Interviewer: The target is immunity protein 27 of a polymorphic toxin system, from Sphingomonadales.

Target sequence: MMDPLLPHEIELTGKWIALDGDVQGDAVCERIDYLTEILDVVQDHPQAGGWRRLFRDPADGRYWELTYPQAELHAGGPPALRWISDDEMKQEYGFSG

Starting minibinder: NMYYERIELIEEQYRKKLRELLSKPELTRETLREIVNYTITFLLVRRYMERKARRREEARATGSPLGRLAAARDARQAARQ

Designer: The structures and binding effects discussed here all come from computation, not measurement.

Interviewer: What does R47K do in the binder's second helix?

Designer: Predicted binding is unchanged, so the starting design remains the parent. Lysine keeps the salt bridge that arginine makes with target Asp22, suggesting that either positive side chain serves here, although binder Arg51 loses its own bridge to that aspartate.

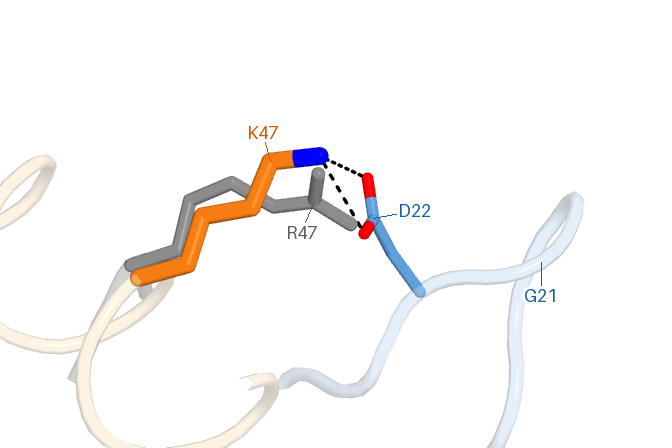
R47K beside target Gly21 and Asp22, with the old side chain gray, the new one orange and target residues blue. Throughout, dashed lines are the polar contacts of just the one model drawn; only those that persist from model to model count as bonds in the text.

Interviewer: What about E5A with R73L?

Designer: The calculation has no real preference, and the parent stays. In the first helix, Ala5 gives up the salt bridge to target Arg53. In the third, Leu73 loses arginine's hydrogen bonds to the backbone of target Thr36, Glu37 and Leu39, along with its packing. The contacts don't explain why such losses are tolerated.

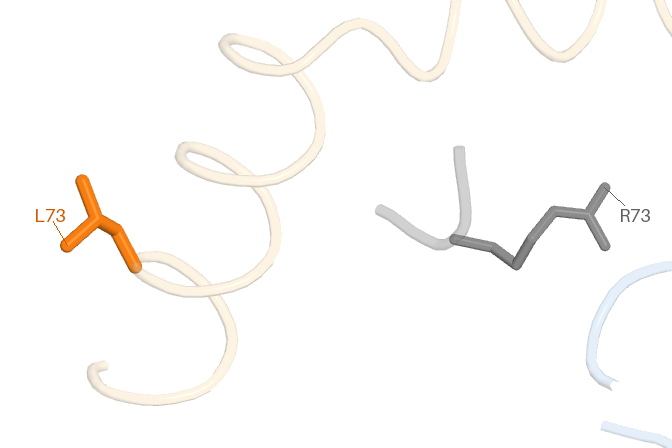
R73L, with the old binder laid onto the new pose and no target residue near enough to draw.

Interviewer: How does the mutant with R6P and Q77R fare?

Designer: It is predicted to bind more weakly and is dropped. Arg6 rests against target Tyr68, which proline hardly reaches. Gln77 lies against target Asp40 and Val41 and hydrogen-bonds to the latter's backbone, whereas arginine only grazes Val41. Proline may also disturb the first helix, where binder Tyr3 loses target Asp33, but either replacement could be responsible.

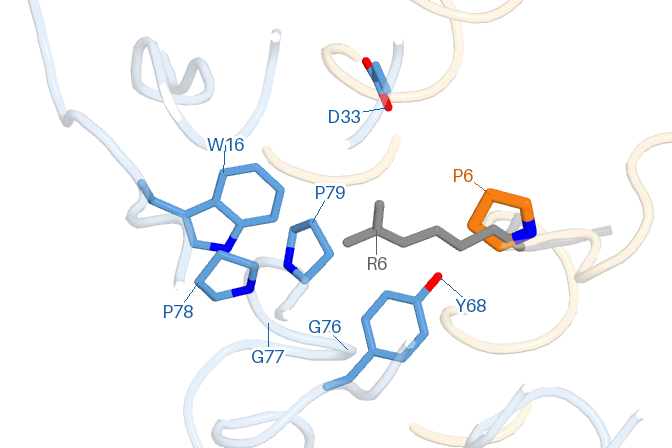
R6P with surrounding target residues, including Trp16, Asp33 and Tyr68.

Interviewer: And V45L, Y48E and R76K together?

Designer: Predicted binding is about the same, so none is kept. Leu45 retains valine's contact with target Trp16 and adds target Gly76. Glu48 loses tyrosine's packing against Trp16 and its hydrogen bonds to target Gly25 and Glu30, and puts a negative charge near that glutamate. Lys76 keeps the salt bridge to target Asp40 but loses a backbone hydrogen bond to target Ile38. Gains and losses may offset each other.

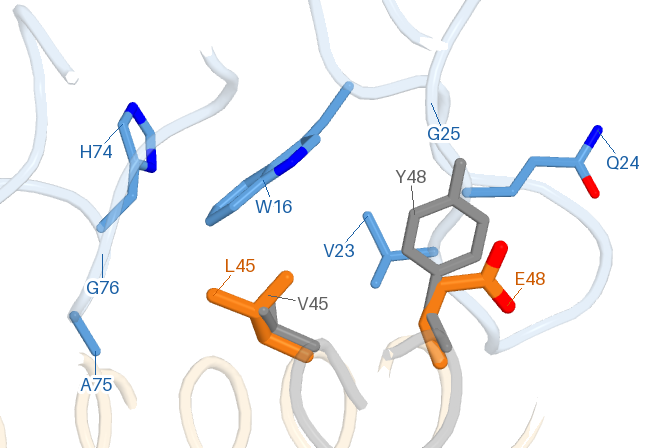
Y48E and V45L near target Trp16, Gln24, Gly25 and Gly76.

Interviewer: What happens with E5Q and T41N?

Designer: This mutant is neither favored nor disfavored by the calculation, and the parent stands. Gln5 replaces the salt bridge to target Arg53 with a hydrogen bond. Asn41, like the threonine before it, only brushes the target around His74 and Ala75, so little changes there.

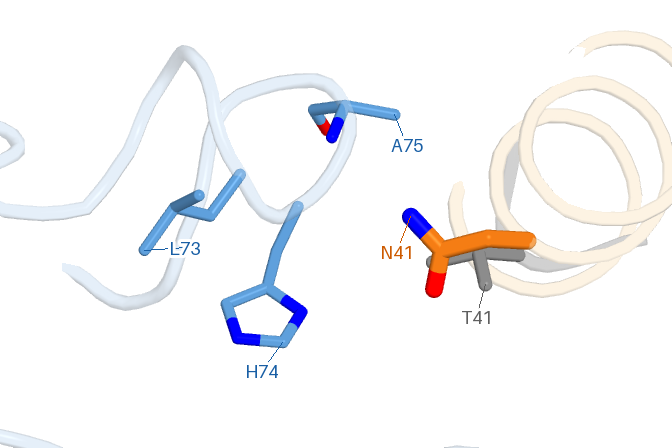
T41N beside target Leu73, His74 and Ala75.

Interviewer: What comes of Q13L, T31V and T41M?

Designer: This mutant is predicted to bind more tightly and becomes the parent. Leu13, in the first helix, gives up glutamine's hydrogen bonds to the backbone of target Ala71 and Gly76, but nestles against target Trp51, Ala71 and Glu72. In the second helix, Met41 reaches target Trp16 and His74, making firmer contact than threonine does. Position 31 has no lasting contact before or after. Nonpolar packing around the tryptophans plausibly helps, though no single replacement can take the credit.

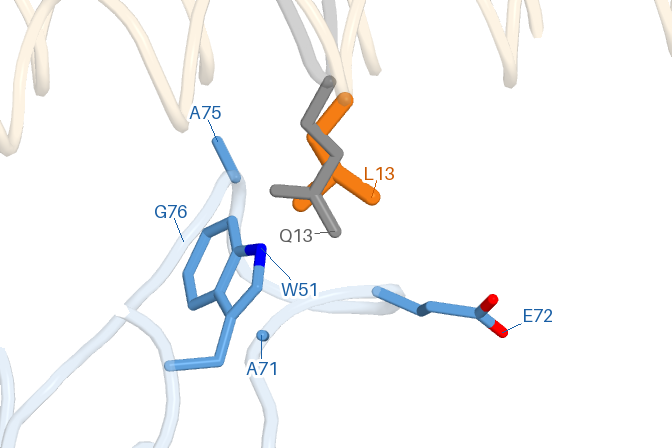
Q13L among target Trp51, Ala71, Glu72, Ala75 and Gly76.

Interviewer: What does M49F do on that parent?

Designer: It leaves predicted binding where it is and isn't retained. Methionine lies against target Trp16, while phenylalanine merely skims it and target Gly76. Neighboring binder Tyr48 also loses its hydrogen bonds. An aromatic ring offers no evident advantage over the flexible chain here.

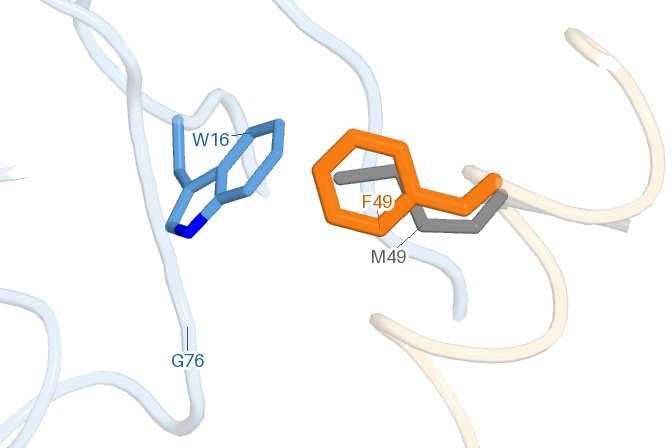
M49F next to target Trp16 and Gly76.

Interviewer: How about P65M, A70S and R76N in the third helix?

Designer: Predicted binding is again unchanged, and the parent stays. Position 65 makes no lasting contact either way. Ser70 loses alanine's contact with target Glu37, and Asn76 loses both the salt bridge to target Asp40 and the hydrogen bond to target Ile38. Those links appear dispensable in this combination.

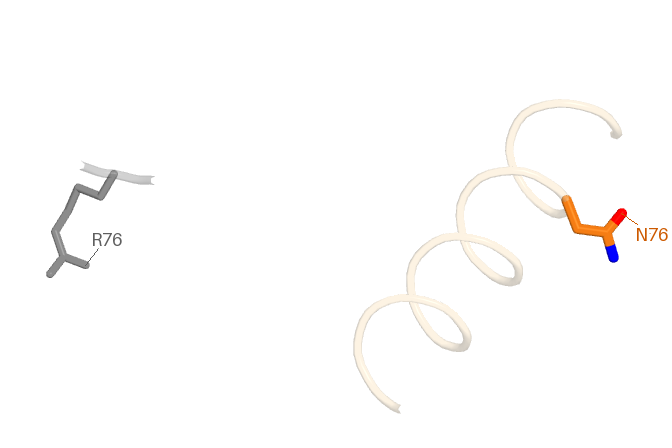
R76N, with the old binder laid onto the new pose and no target residue within drawing range.

Interviewer: Does the charge reversal R33E make a difference?

Designer: The calculation finds essentially none, so the binder keeps Arg33. Neither side chain holds a contact with the target, which probably explains the indifference.

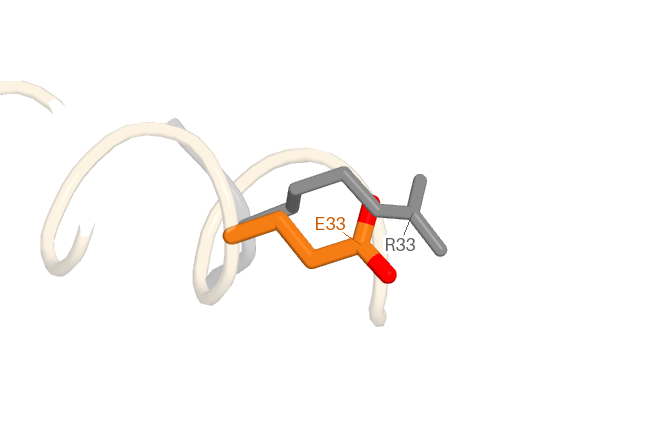
R33E, with no target residue close enough to show.

Interviewer: What about R6A, R47Q and R73M?

Designer: That is a far poorer predicted binder, and it is discarded. In the parent, Arg6 hydrogen-bonds to and rests against target Tyr68, Arg47 pairs with target Asp22, and Arg73 grips the backbone of target Thr36, Glu37 and Leu39. The mutant can't be placed reliably, so its contacts are unknown. Removing positive side chains from all three helices may be too much for this acidic surface, but Arg73 can't be singled out, since the mutant containing R73L tolerates its loss.

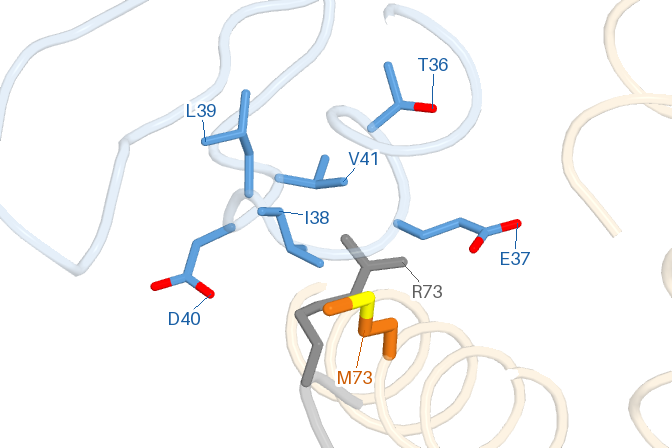
R73M beside the target stretch from Thr36 to Val41.

Interviewer: And R55E in the second helix?

Designer: Predicted binding holds level, and the replacement isn't adopted. Position 55 has no stable target contact with either charge. Nearby, binder Tyr48 loses its hydrogen bond to target Glu30 and binder Arg51 lets go of target Asp22 and Val23, at no apparent cost.

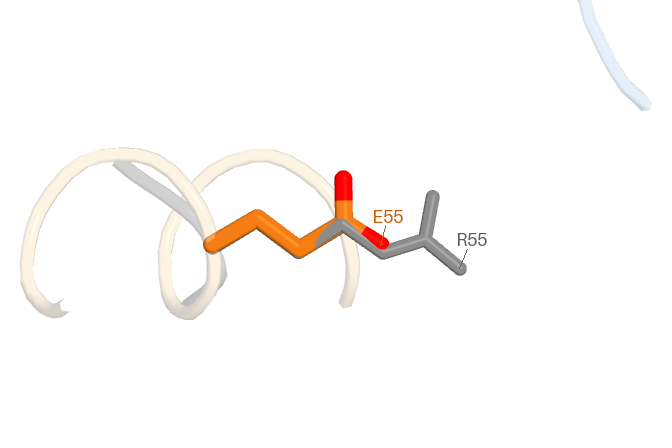
R55E, with no target residue near enough to appear.

Interviewer: What is the result of R6M with T28S?

Designer: The mutant is predicted to bind about as well as the parent, which stays. Met6 loses the hydrogen bond to target Tyr68 but still lies against it, and also reaches target Trp51. Binder position 28, in a loop, has no lasting contact as threonine or serine.

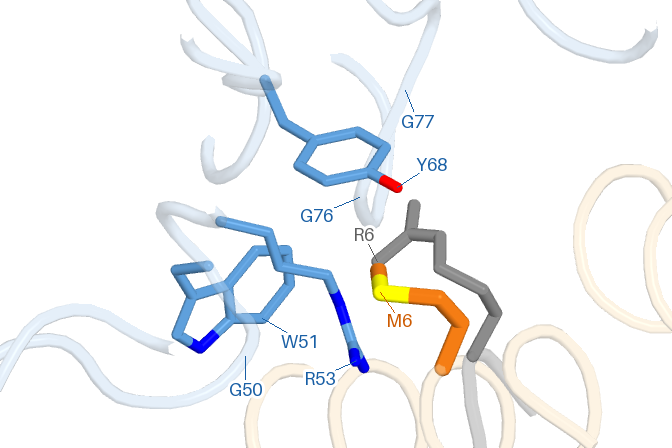
R6M near target Gly50, Trp51, Arg53 and Tyr68.

Interviewer: How do F42M, R51Y and L66Y fare?

Designer: They are strongly disfavored by the calculation and are dropped. Met42 loses phenylalanine's faint contact with target Ala75. Tyr51 loses arginine's salt bridge to target Asp22 and its hydrogen bond to the backbone of target Val23. Tyr66 keeps leucine's contacts with target Tyr34 and Glu37 and adds target Ile38. Binder Leu13 also slips off target Ala71 and Glu72. Since the Arg51 contacts vanish harmlessly with R55E, altered helix packing may matter more, but the cause is unresolved.

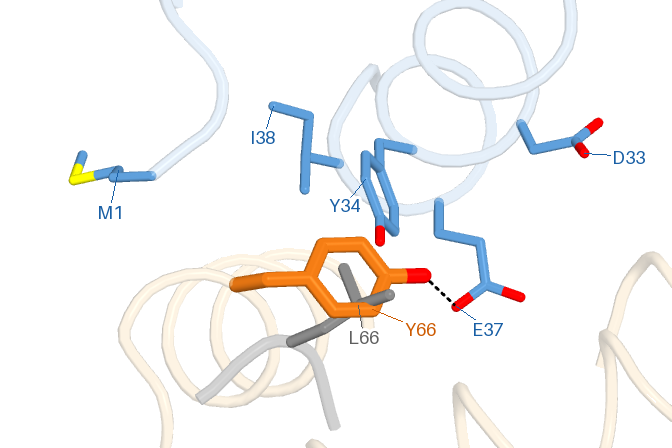
L66Y near target Tyr34, Glu37 and Ile38.

Interviewer: What does R6M do alone?

Designer: Predicted binding is improved, and this mutant becomes the parent. Methionine again trades arginine's hydrogen bond for contact with both target Trp51 and Tyr68, while binder Leu13 gains target Ala75. A flexible, nonpolar chain probably suits these aromatic rings better than a charged one. The same contacts bring no gain alongside T28S, however, so either that replacement offsets the benefit or the benefit is fragile.

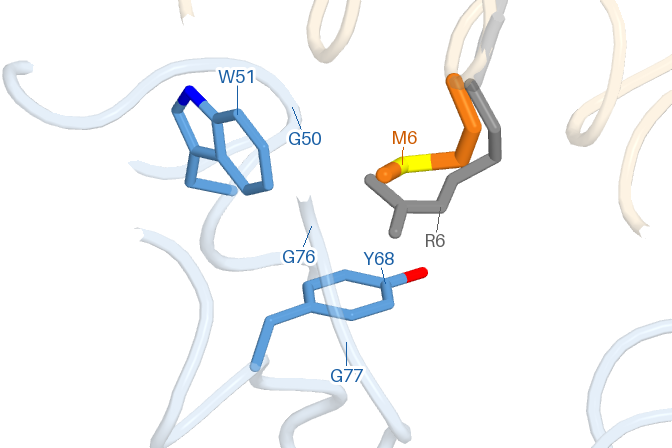
R6M among target Gly50, Trp51, Tyr68, Gly76 and Gly77.

Interviewer: What about Y3F, R56L and R76K?

Designer: The mutant is a poorer predicted binder and isn't carried forward. Phe3 still touches target Asp33 but lacks the hydroxyl that hydrogen-bonds to it. Leu56 stays against target Glu37 but loses arginine's salt bridges to Asp33 and Glu37 and its hydrogen bonds to Asp33 and target Thr36. Lys76 keeps only a glancing contact with target Asp40 and Pro58. Depriving this acidic helix of polar partners is a likely cause, though the replacements aren't separated.

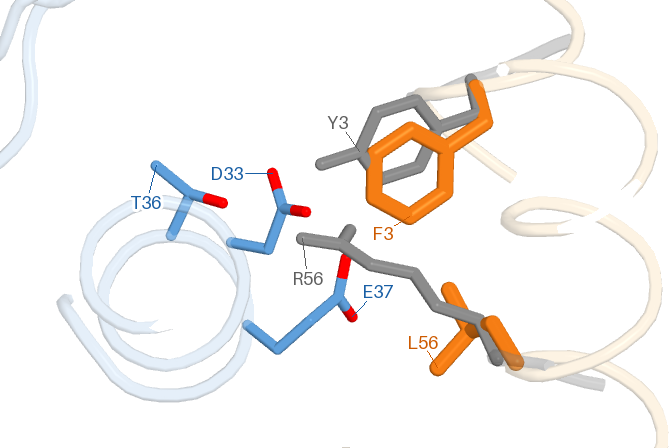
R56L and Y3F facing target Asp33, Thr36 and Glu37.

Interviewer: And E50M with R55E?

Designer: The calculation favors this mutant, which becomes the parent. Position 50 has no lasting target contact before or after, and Glu55 loses arginine's slight touch on target Glu30, so the contacts don't explain the gain. R55E alone is neutral on the earlier parent, but that doesn't establish that E50M is responsible here.

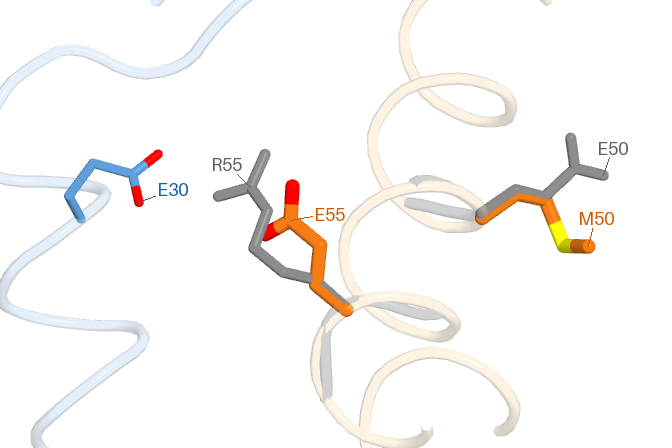
R55E and E50M, with target Glu30.

Interviewer: Which design is best overall?

Designer: That last mutant, carrying R6M, Q13L, T31V, T41M, E50M and R55E. It is predicted to bind far more tightly than the starting design, with a confidently modelled interface.

Final sequence: NMYYEMIELIEELYRKKLRELLSKPELTREVLREIVNYTIMFLLVRRYMMRKAREREEARATGSPLGRLAAARDARQAARQ

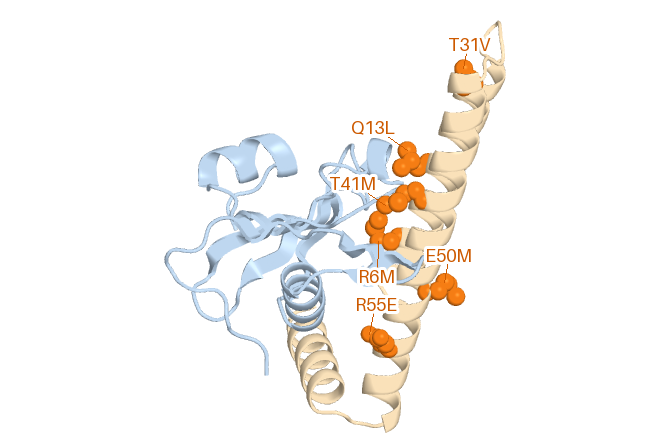
The whole final complex, with the target pale blue, the binder pale orange and side chains that differ from the start as orange spheres.

Interviewer: What does this target want from a binder?

Designer: The predictions favor nonpolar side chains against its aromatic residues. Binder Met6, Leu9 and Leu13 cover target Trp51, with Met6 also reaching target Tyr68. Binder Met41, Val45 and Tyr48 gather around target Trp16. Of the retained replacements, only methionine at position 6 shows a predicted gain by itself.

At the target's acidic helix, they favor positive charges and hydrogen-bond donors: binder Tyr3, Lys52, Arg56 and Arg60 serve target Glu30, Asp33 and Glu37. Arginine or lysine at binder position 47 suits target Asp22. Binder Arg73 and Arg76 extend the polar interface, though each can be lost in some combinations, and the charge at binder position 33 matters little.

The predictions argue against removing several polar partners at once. They also suggest caution with proline at binder position 6, arginine at 77 and tyrosines at 51 and 66, although each of those is disfavored only as part of a combination.